# Reading a nanobody interface on an archaeal TrmB-domain protein

The starting design is a 121-residue nanobody that sits with all three CDR loops against its target, a transcription regulator TrmB N-terminal domain-containing protein from a Thermoproteota archaeon.

Target sequence: MPCKRKKKAGNKSEVDEVGMKILKVLAEINAPARCGEIAKKAGIPTCRVTGKLRSLANKGLVDKPEKGKYLISEAGMMLIK

Starting nanobody: QVQLVESGGGLVQAGGSLRLSCAASGFTSNLHEMWWYRQAPGKEREWVAAIRSIGDRAWYADSVKGRFTISRDNAKNTVYLQMNSLKPEDTAVYYCNVKDHPSLYEVEEYWGQGTQVTVSA

A model of the two together, with the target as the first chain:
């Protein structure tokens, strides 16, 4: 039997304007990207990007394939359309 | 509930090829992502490749780019990992992983049991 791990978002808060900008930037990059690259392209300070990425990942809107790299998820793509 | 069945691992000489399969069933939605990870003895589990459920977009770790190809057969709910030009450092247990999205703000993660790939010099 395969192992099951379940991760649920604890709240369903709307994604704010900064979060939407980050998602759109990740979709434009369309590849695993580091916080610095995201911050530069979004025009947002890196510290703001890092904190927002954690929130987005908790909601399942961003994946973290590798340490320090982020990729927009299927759900994130659906949200920005 | 999602169930994952991996196959295709084995022993192969350096420079050879293998194709891994992961048959998945029980998705709660059409919004899911299928991933391959691997773990060598004494190392942390590392990402290898990912493919979206919608479209043909795929991503690869730098260490396997150009040698490995992830693909999926939606009719069979099966994801494949074609591994070419294998090297001894590719030796690891390869794990299938599914991230299934019952809603836009909810994700469930499932892991297979793994399949051993051994690449001899």
């Amino acid at each position: 039997m395969p192992c099951k791990r379940k991760k649920k978002a604890g709240n369903k808060s709307e994604v704010d304007e900064v979060g939407m900008k980050i998602l759109k930037v990740l979709a434009e990059i369309n590849a695993p990207a580091r916080c610095g690259e995201i911050a530069k392209k979004a025009g947002i300070p890196t510290c703001r990007v890092t904190g927002k990425l954690r929130s987005l990942a908790n909601k399942g809107l961003v994946d973290k394939p590798e340490k320090g790299k982020y990729l927009i998820s299927e759900a994130g793509m659906m949200l920005i359309k | 509930q999602v169930q994952l069945v991996e196959s295709g691992g084995g022993l192969v000489q350096a420079g050879g090829s293998l194709r891994l399969s992961c048959a998945a069933s029980g998705f709660t939605s059409n919004l899911h992502e299928m991933w391959w990870y691997r773990q060598a003895p004494g190392k942390e589990r590392e990402w290898v490749a990912a493919i979206r459920s919608i479209g043909d977009r795929a991503w690869y770790a730098d260490s396997v780019k150009g040698r490995f190809t992830i693909s999926r057969d939606n009719a069979k709910n099966t994801v494949y990992l074609q591994m070419n030009s294998l090297k001894p450092e590719d030796t690891a247990v390869y794990y299938c992983n599914v991230k299934d999205h019952p809603s836009l703000y909810e994700v469930e993660e499932y892991w297979g049991q793994g399949t051993q790939v051994t690449v001899s010099a």

Numbering runs sequentially along each chain, without an antibody scheme. CDR1 and CDR2 meet the target around its helical Glu74, CDR3 lies over target Lys59, Gly60 and Leu61, and the binder's Trp35, Trp47 and Trp59 cover neighbouring loops.

All structures here are computed, as is every verdict on whether binding rises, falls or holds; none is measured. Each step mutates the running best and is compared with it.

## CDR3 and the approach to target Glu74

Step 1. What does p.Tyr110Phe do to a CDR3 residue that only grazes target Arg5?

Prediction: Binding is expected to hold steady. Phe110 has no lasting target contact, so the hydroxyl seems unimportant. The start remains the running best.

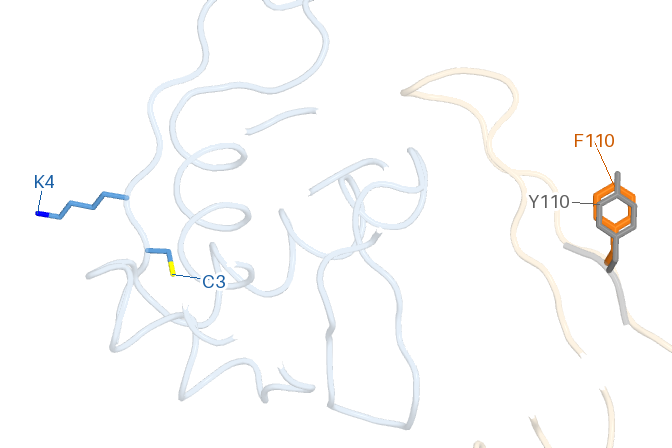
p.Tyr110Phe near target Cys3 and Lys4, with the old side chain gray, the new one orange and target residues blue. The close-ups each come from a single predicted structure, whose polar contacts are dashed; a bond that most other predictions lack is treated as absent in the text.

Step 2. Ser53 in CDR2 hydrogen-bonds to target Glu74 through both backbone and side chain. How does p.Ser53Thr fare?

Prediction: The mutation is predicted to preserve binding, and is not kept. Threonine also carries a hydroxyl and makes both bonds.

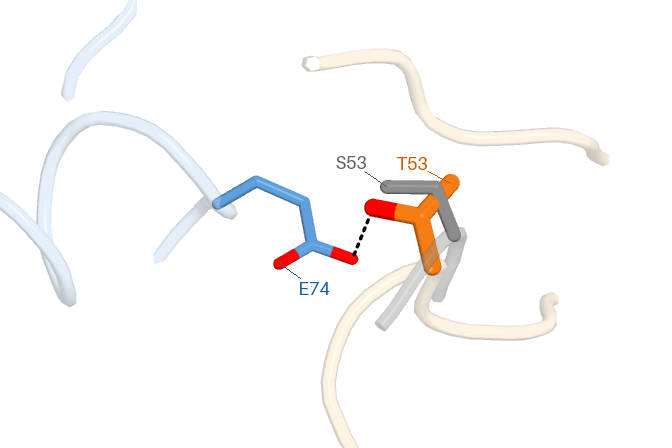
p.Ser53Thr beside target Glu74.

Step 3. Leu31 rests on target Glu74, Ala75 and Met78, and Leu104 on Ala75. Glu33 touches target Ser73 and Glu74, bonding to the latter's backbone, near the like-charged Asp63. What follows from p.Leu31Ile + p.Glu33Leu + p.Leu104Tyr?

Prediction: This variant is expected to be a much weaker binder and is dropped. It cannot be docked with confidence, leaving no contacts to show which mutation is responsible.

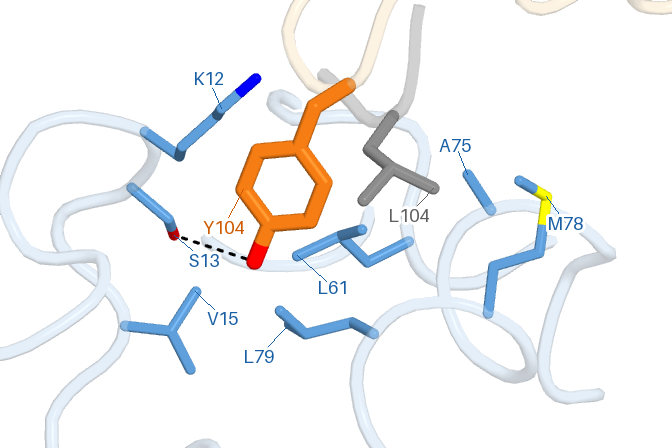
p.Leu104Tyr with target Leu61, Ala75, Met78 and Leu79.

Step 4. Leu104 touches target Ala75, while Glu109 brushes target Arg5 and Lys6. What about p.Leu104His + p.Glu109Trp?

Prediction: The pair is predicted to diminish binding and is set aside. Trp109 reaches target Lys7 and Lys99 forms a salt bridge with target Asp63, but His104 has no stable contact. Tyr105 and Val107 lose target Leu61 and Gly60, respectively, suggesting a loosened CDR3.

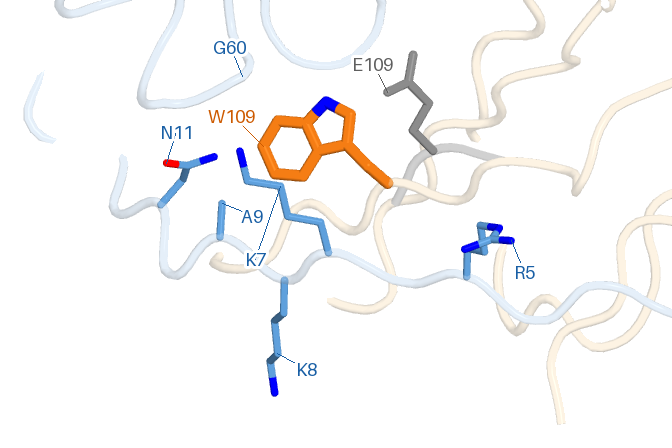
p.Glu109Trp with target Arg5, Lys7 and Lys8.

Step 5. Does p.Ser53Gly matter, given serine's hydrogen bonds to target Glu74?

Prediction: Binding is expected to stay about level, and serine stays. Gly53 hardly meets Glu74, so those bonds appear dispensable here.

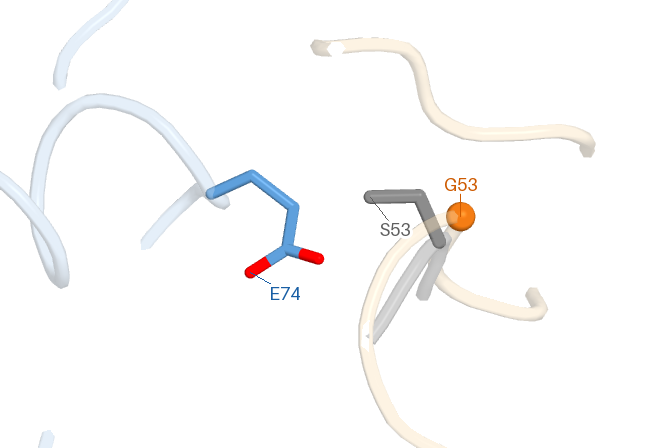
p.Ser53Gly beside target Glu74.

## CDR2 and the target's Ile72 to Met77 stretch

Step 6. Arg52 hydrogen-bonds to the backbone of target Ile72 and leans on Glu74. What happens with p.Arg52Tyr?

Prediction: The mutation is predicted to strengthen binding greatly, giving a new running best. Tyr52 keeps the Ile72 bond, adds one to the backbone of target Ser73, and lies against Ser73 and Glu74. A rigid ring with a polar tip probably fits this surface better than flexible arginine. The binder's Asp56, meanwhile, now sits near the like-charged target Glu74.

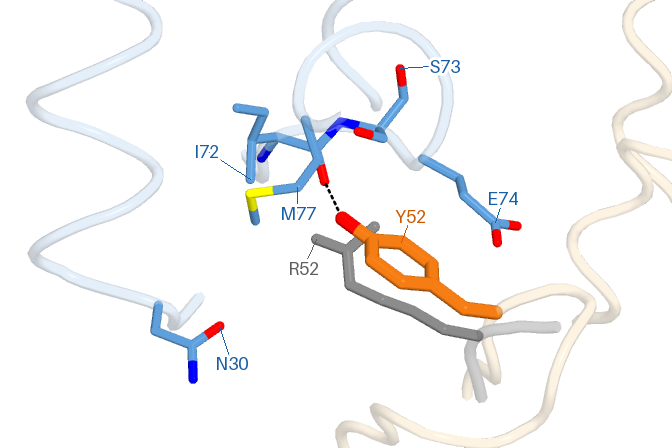
p.Arg52Tyr with target Ile72, Ser73, Glu74 and Met77.

Step 7. Tyr52 holds target Ile72 through Glu74, and Lys99 touches target Asp63. Tyr105 covers target Lys59, Leu61 and Leu79, with a backbone bond to Gly10. How does p.Tyr52Met + p.Lys99Met + p.Tyr105Thr compare?

Prediction: A far weaker binder is expected, and the mutations are discarded. No reliable pose emerges. Losing two aromatic contacts is a plausible cause, but the effects cannot be separated.

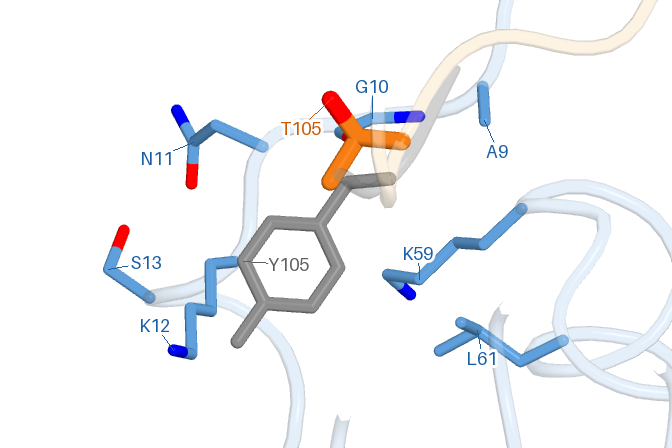
p.Tyr105Thr with target Gly10, Lys59 and Leu61.

Step 8. Ser53 bonds to target Glu74, Ile54 skims it, and Glu108 skims target Lys6. What comes of p.Ser53Tyr + p.Ile54Thr + p.Glu108Ser?

Prediction: Binding is predicted to be essentially unchanged, so the running best stands. Tyr53 retains only the backbone bond, Thr54 bonds to Glu74 through backbone and side chain, and Ser108 makes no steady contact. One hydroxyl may simply replace another.

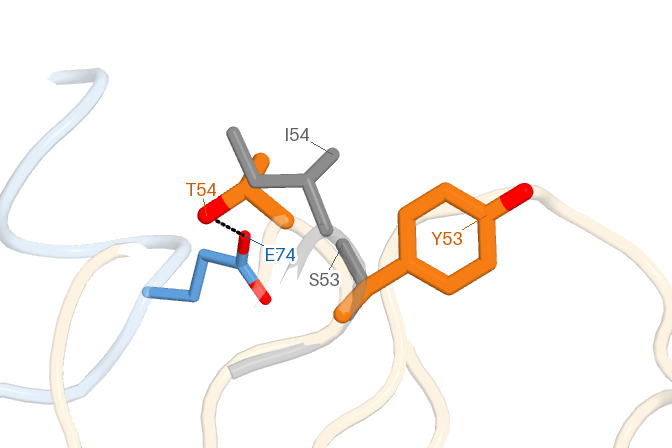
p.Ser53Tyr + p.Ile54Thr around target Glu74.

Step 9. Arg57 bonds to target Asn30 and touches Met77, Tyr105 covers target Lys59, Leu61 and Leu79, and Glu109 grazes target Lys4. What is the effect of p.Arg57Lys + p.Tyr105Phe + p.Glu109Asp?

Prediction: The trio is expected to leave binding much as it is, and is not adopted. Lys57 still bonds to Asn30, Phe105 still covers both leucines, and Asp109 has no lasting contact. These conservative swaps seem to retain what matters.

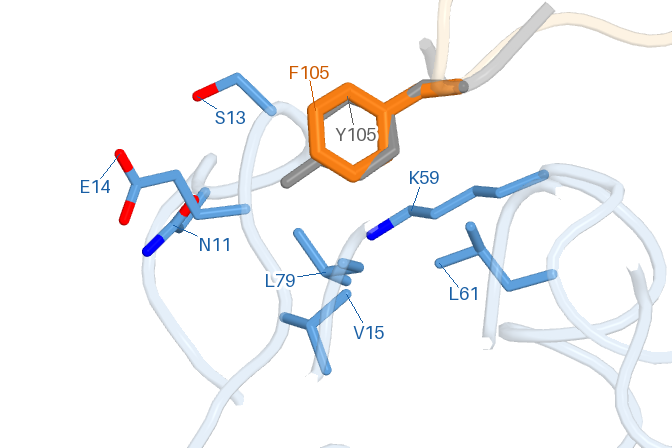
p.Tyr105Phe with target Lys59, Leu61 and Leu79.

Step 10. With Tyr52 against target Ile72 through Glu74 and Glu109 just reaching target Lys4, what does p.Tyr52Gly + p.Glu109Asp do?

Prediction: It is predicted to weaken binding and goes no further. Gly52 scarcely touches Glu74, Asp109 is unengaged, and Ser53 loses its Glu74 bonds, although Arg57 gains a salt bridge there. The missing ring is the likelier cause, since Asp109 was also in the neutral step 9.

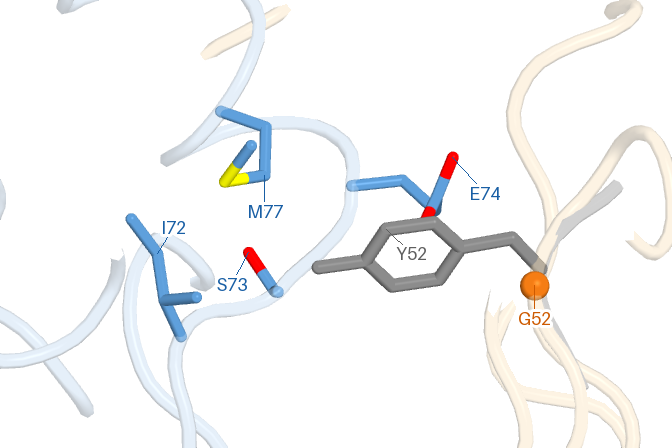
p.Tyr52Gly with target Ile72, Ser73, Glu74 and Met77.

Step 11. How does p.Tyr52Pro compare with tyrosine's packing and its bonds to the target's Ile72 and Ser73 backbone?

Prediction: Proline is predicted to diminish binding sharply, so tyrosine stays. Pro52 touches only Glu74. It cannot donate a hydrogen bond and may also distort the loop.

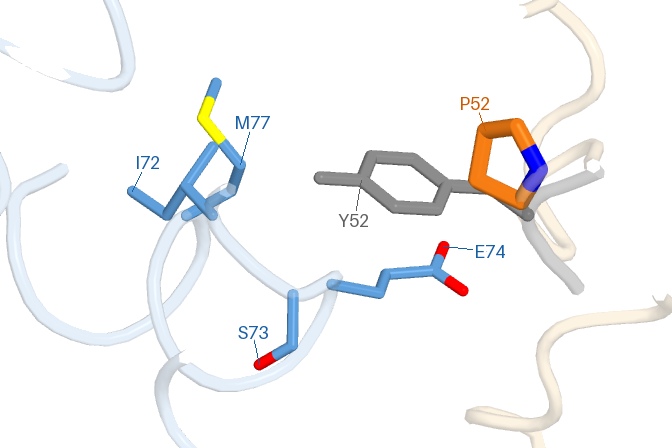
p.Tyr52Pro with target Ile72, Ser73, Glu74 and Met77.

Step 12. Tyr52 spans target Ile72 through Glu74, and Ser53 bonds to Glu74. What if p.Tyr52Gly + p.Ser53Tyr moves the ring along one place?

Prediction: The result is expected to be a much weaker binder and is left behind. Gly52 makes little contact, and Tyr53 rests on Glu74 without hydrogen bonding. The ring apparently cannot do the same job from next door.

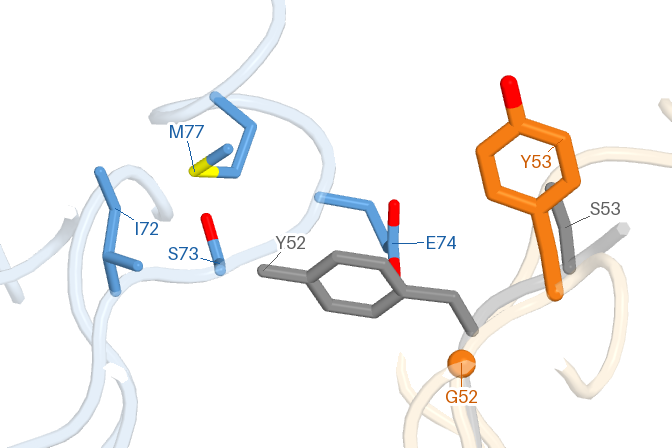
p.Tyr52Gly + p.Ser53Tyr with target Ile72, Ser73, Glu74 and Met77.

## The CDR2 turn and its supports

Step 13. Gly55 has no steady target contact, and Asp56 lies near target Glu74. What does p.Gly55Thr + p.Asp56Gly bring?

Prediction: The pair is predicted to boost binding and becomes the running best. Thr55 bonds to Glu74 through backbone and side chain, while Gly56 stays clear. Ile54 gains a backbone bond to Glu74 and packs against it and target Met78, though Tyr52 loses its bond to target Ser73. New hydrogen bonds and relief of charge repulsion may both contribute.

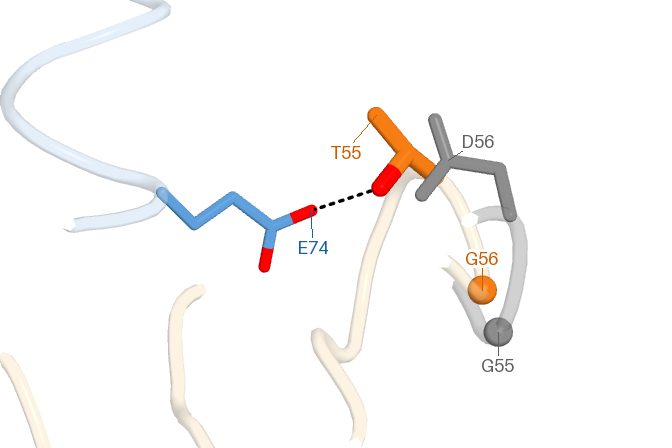
p.Gly55Thr + p.Asp56Gly at target Glu74, with the old binder laid onto the new pose.

Step 14. Ser53 bonds to target Glu74, and Trp59 lies on target Asn30 and Leu71. Where does p.Ser53Asn + p.Trp59Ile lead?

Prediction: Binding is predicted to weaken greatly, and neither mutation is kept. Asn53 holds only the backbone bond, Ile59 barely reaches Leu71, and Trp47 loses target Pro32. Given the earlier tolerance at position 53, losing tryptophan's broad face is the likelier explanation.

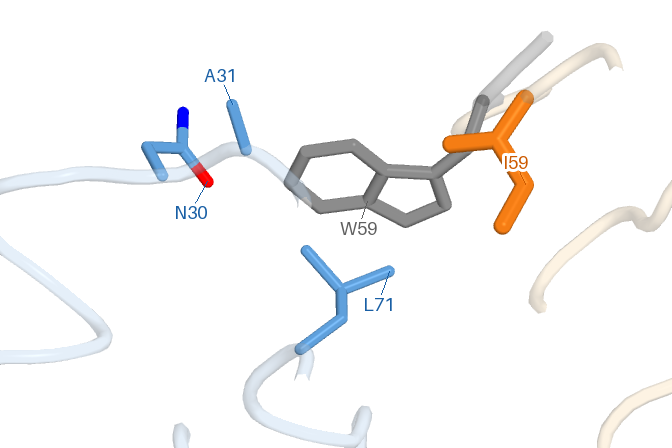
p.Trp59Ile with target Asn30, Ala31 and Leu71.

Step 15. Tyr52 now bonds to the target's Ile72 backbone and packs against Ser73, Glu74 and Met77. How does p.Tyr52Leu fare?

Prediction: Leucine is expected to make a far weaker binder and is rejected. It still touches Ser73 and Glu74 but loses Met77 and the Ile72 bond. Hydrophobic bulk alone seems insufficient without tyrosine's reach and hydroxyl.

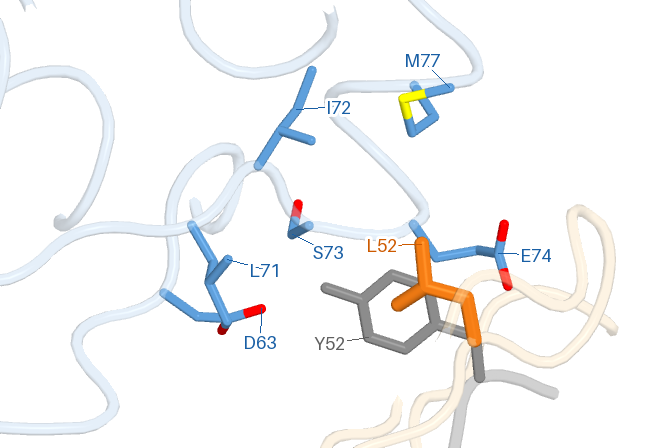
p.Tyr52Leu with target Ile72, Ser73, Glu74 and Met77.

## Across the three loops

Step 16. His32 grazes target Glu74, Arg57 bonds to target Asn30, and Tyr105 touches target Ser13, Leu61 and Leu79. What results from p.His32Asn + p.Arg57Lys + p.Tyr105Phe?

Prediction: This design is expected to be a stronger binder and takes over as the running best. Asn32 remains marginal, Lys57 keeps Asn30 and adds target Met77, and Phe105 covers target Glu14 and both leucines. These modest shifts do not clearly explain the gain. The last two mutations also appeared in the neutral step 9, on a different background, so no single change earns the credit.

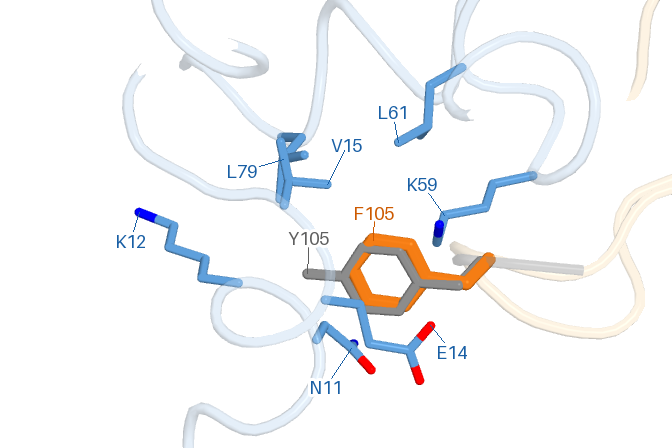
p.Tyr105Phe with target Glu14, Leu61 and Leu79.

Step 17. Ile54 packs against target Glu74 and Met78, with a backbone bond to Glu74. What does p.Ile54Tyr change?

Prediction: It is predicted to diminish binding, so isoleucine remains. Tyr54 keeps the Glu74 contacts but loses Met78, which the compact aliphatic side chain probably fits better in this version of the loop.

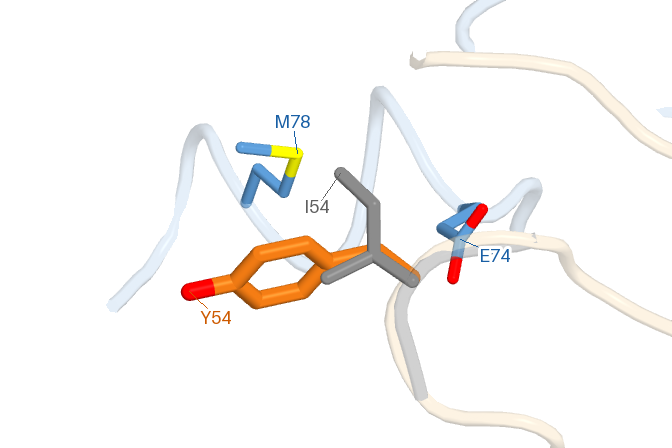
p.Ile54Tyr with target Glu74 and Met78.

Step 18. Leu31 touches target Glu74, Ala75 and Met78. His101 rests on target Gly60 and Ala75, bonding to the Gly60 backbone, and Phe105 covers target Glu14, Leu61 and Leu79. What about p.Leu31Phe + p.His101Tyr + p.Phe105Asp?

Prediction: Together they are predicted to weaken binding severely, and are dropped. Phe31 keeps its partners and Tyr101 most of its contacts, but Asp105 only brushes target Ser13. A carboxylate suits two leucines poorly, making it the main suspect, though it is not tested alone.

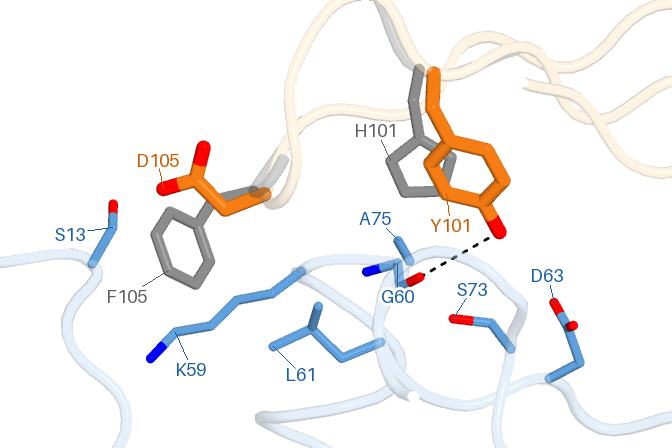
p.His101Tyr + p.Phe105Asp with target Ser13, Gly60, Leu61 and Ala75.

Step 19. Trp35 covers target Asp63 and Pro65, and Thr55 bonds to target Glu74. How does p.Trp35Val + p.Thr55Arg turn out?

Prediction: A much weaker binder is expected, and the running best is unchanged. The complex cannot be modelled confidently. Valine may leave a gap or arginine may crowd the turn, but no contacts are available to decide.

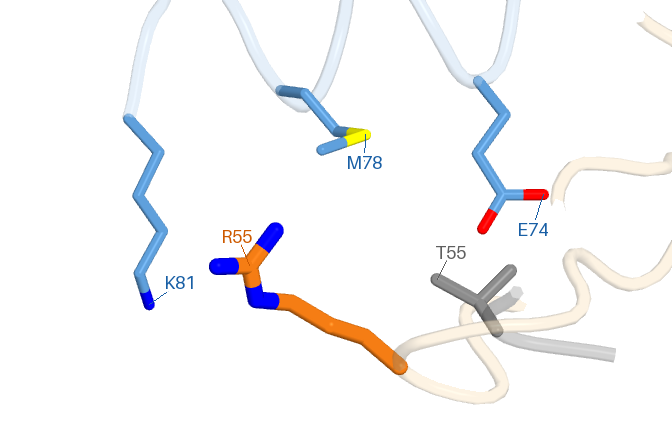
p.Thr55Arg with target Glu74, Met78 and Lys81.

## What this target wants

The best design overall comes from step 16 and carries p.His32Asn + p.Arg52Tyr + p.Gly55Thr + p.Asp56Gly + p.Arg57Lys + p.Tyr105Phe. It has a confidently modelled interface and is expected to be a much stronger binder than the start.

Final nanobody: QVQLVESGGGLVQAGGSLRLSCAASGFTSNLNEMWWYRQAPGKEREWVAAIYSITGKAWYADSVKGRFTISRDNAKNTVYLQMNSLKPEDTAVYYCNVKDHPSLFEVEEYWGQGTQVTVSA

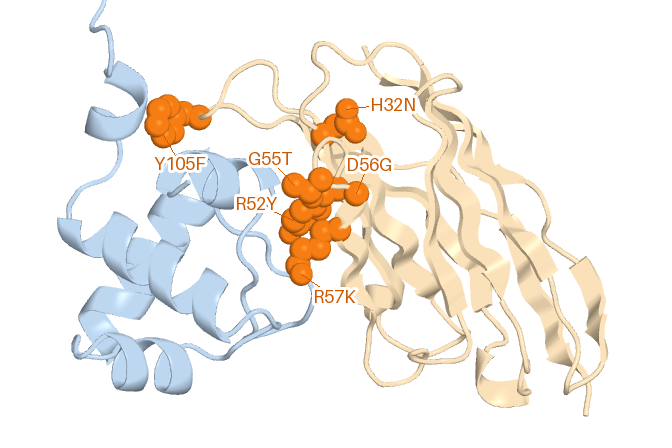
The final complex, with the target pale blue, the binder pale orange and side chains that differ from the start as orange spheres.

The predictions most clearly favor tyrosine at binder position 52, reaching the target's Ile72 backbone while packing against Ser73, Glu74 and Met77. Around target Glu74, they favor a turn offering backbone and hydroxyl hydrogen bonds, with Thr55 paired with Gly56, and with Ile54 against target Met78. Binder position 53 is more forgiving, and positions 57 and 110 appear to accept conservative swaps.

On the flanks, the favored designs keep an aromatic residue at binder position 105 over target Leu61 and Leu79, Trp59 on target Leu71, Trp35 on target Pro65, and Leu31 and Leu104 against target Ala75. That evidence is less direct, because these positions change only in combinations.

The predictions argue against glycine, proline or leucine at binder position 52 and tyrosine at 54. More tentatively, they disfavor shrinking either tryptophan, placing an acid beside target Glu74, or putting aspartate on the target's leucine patch.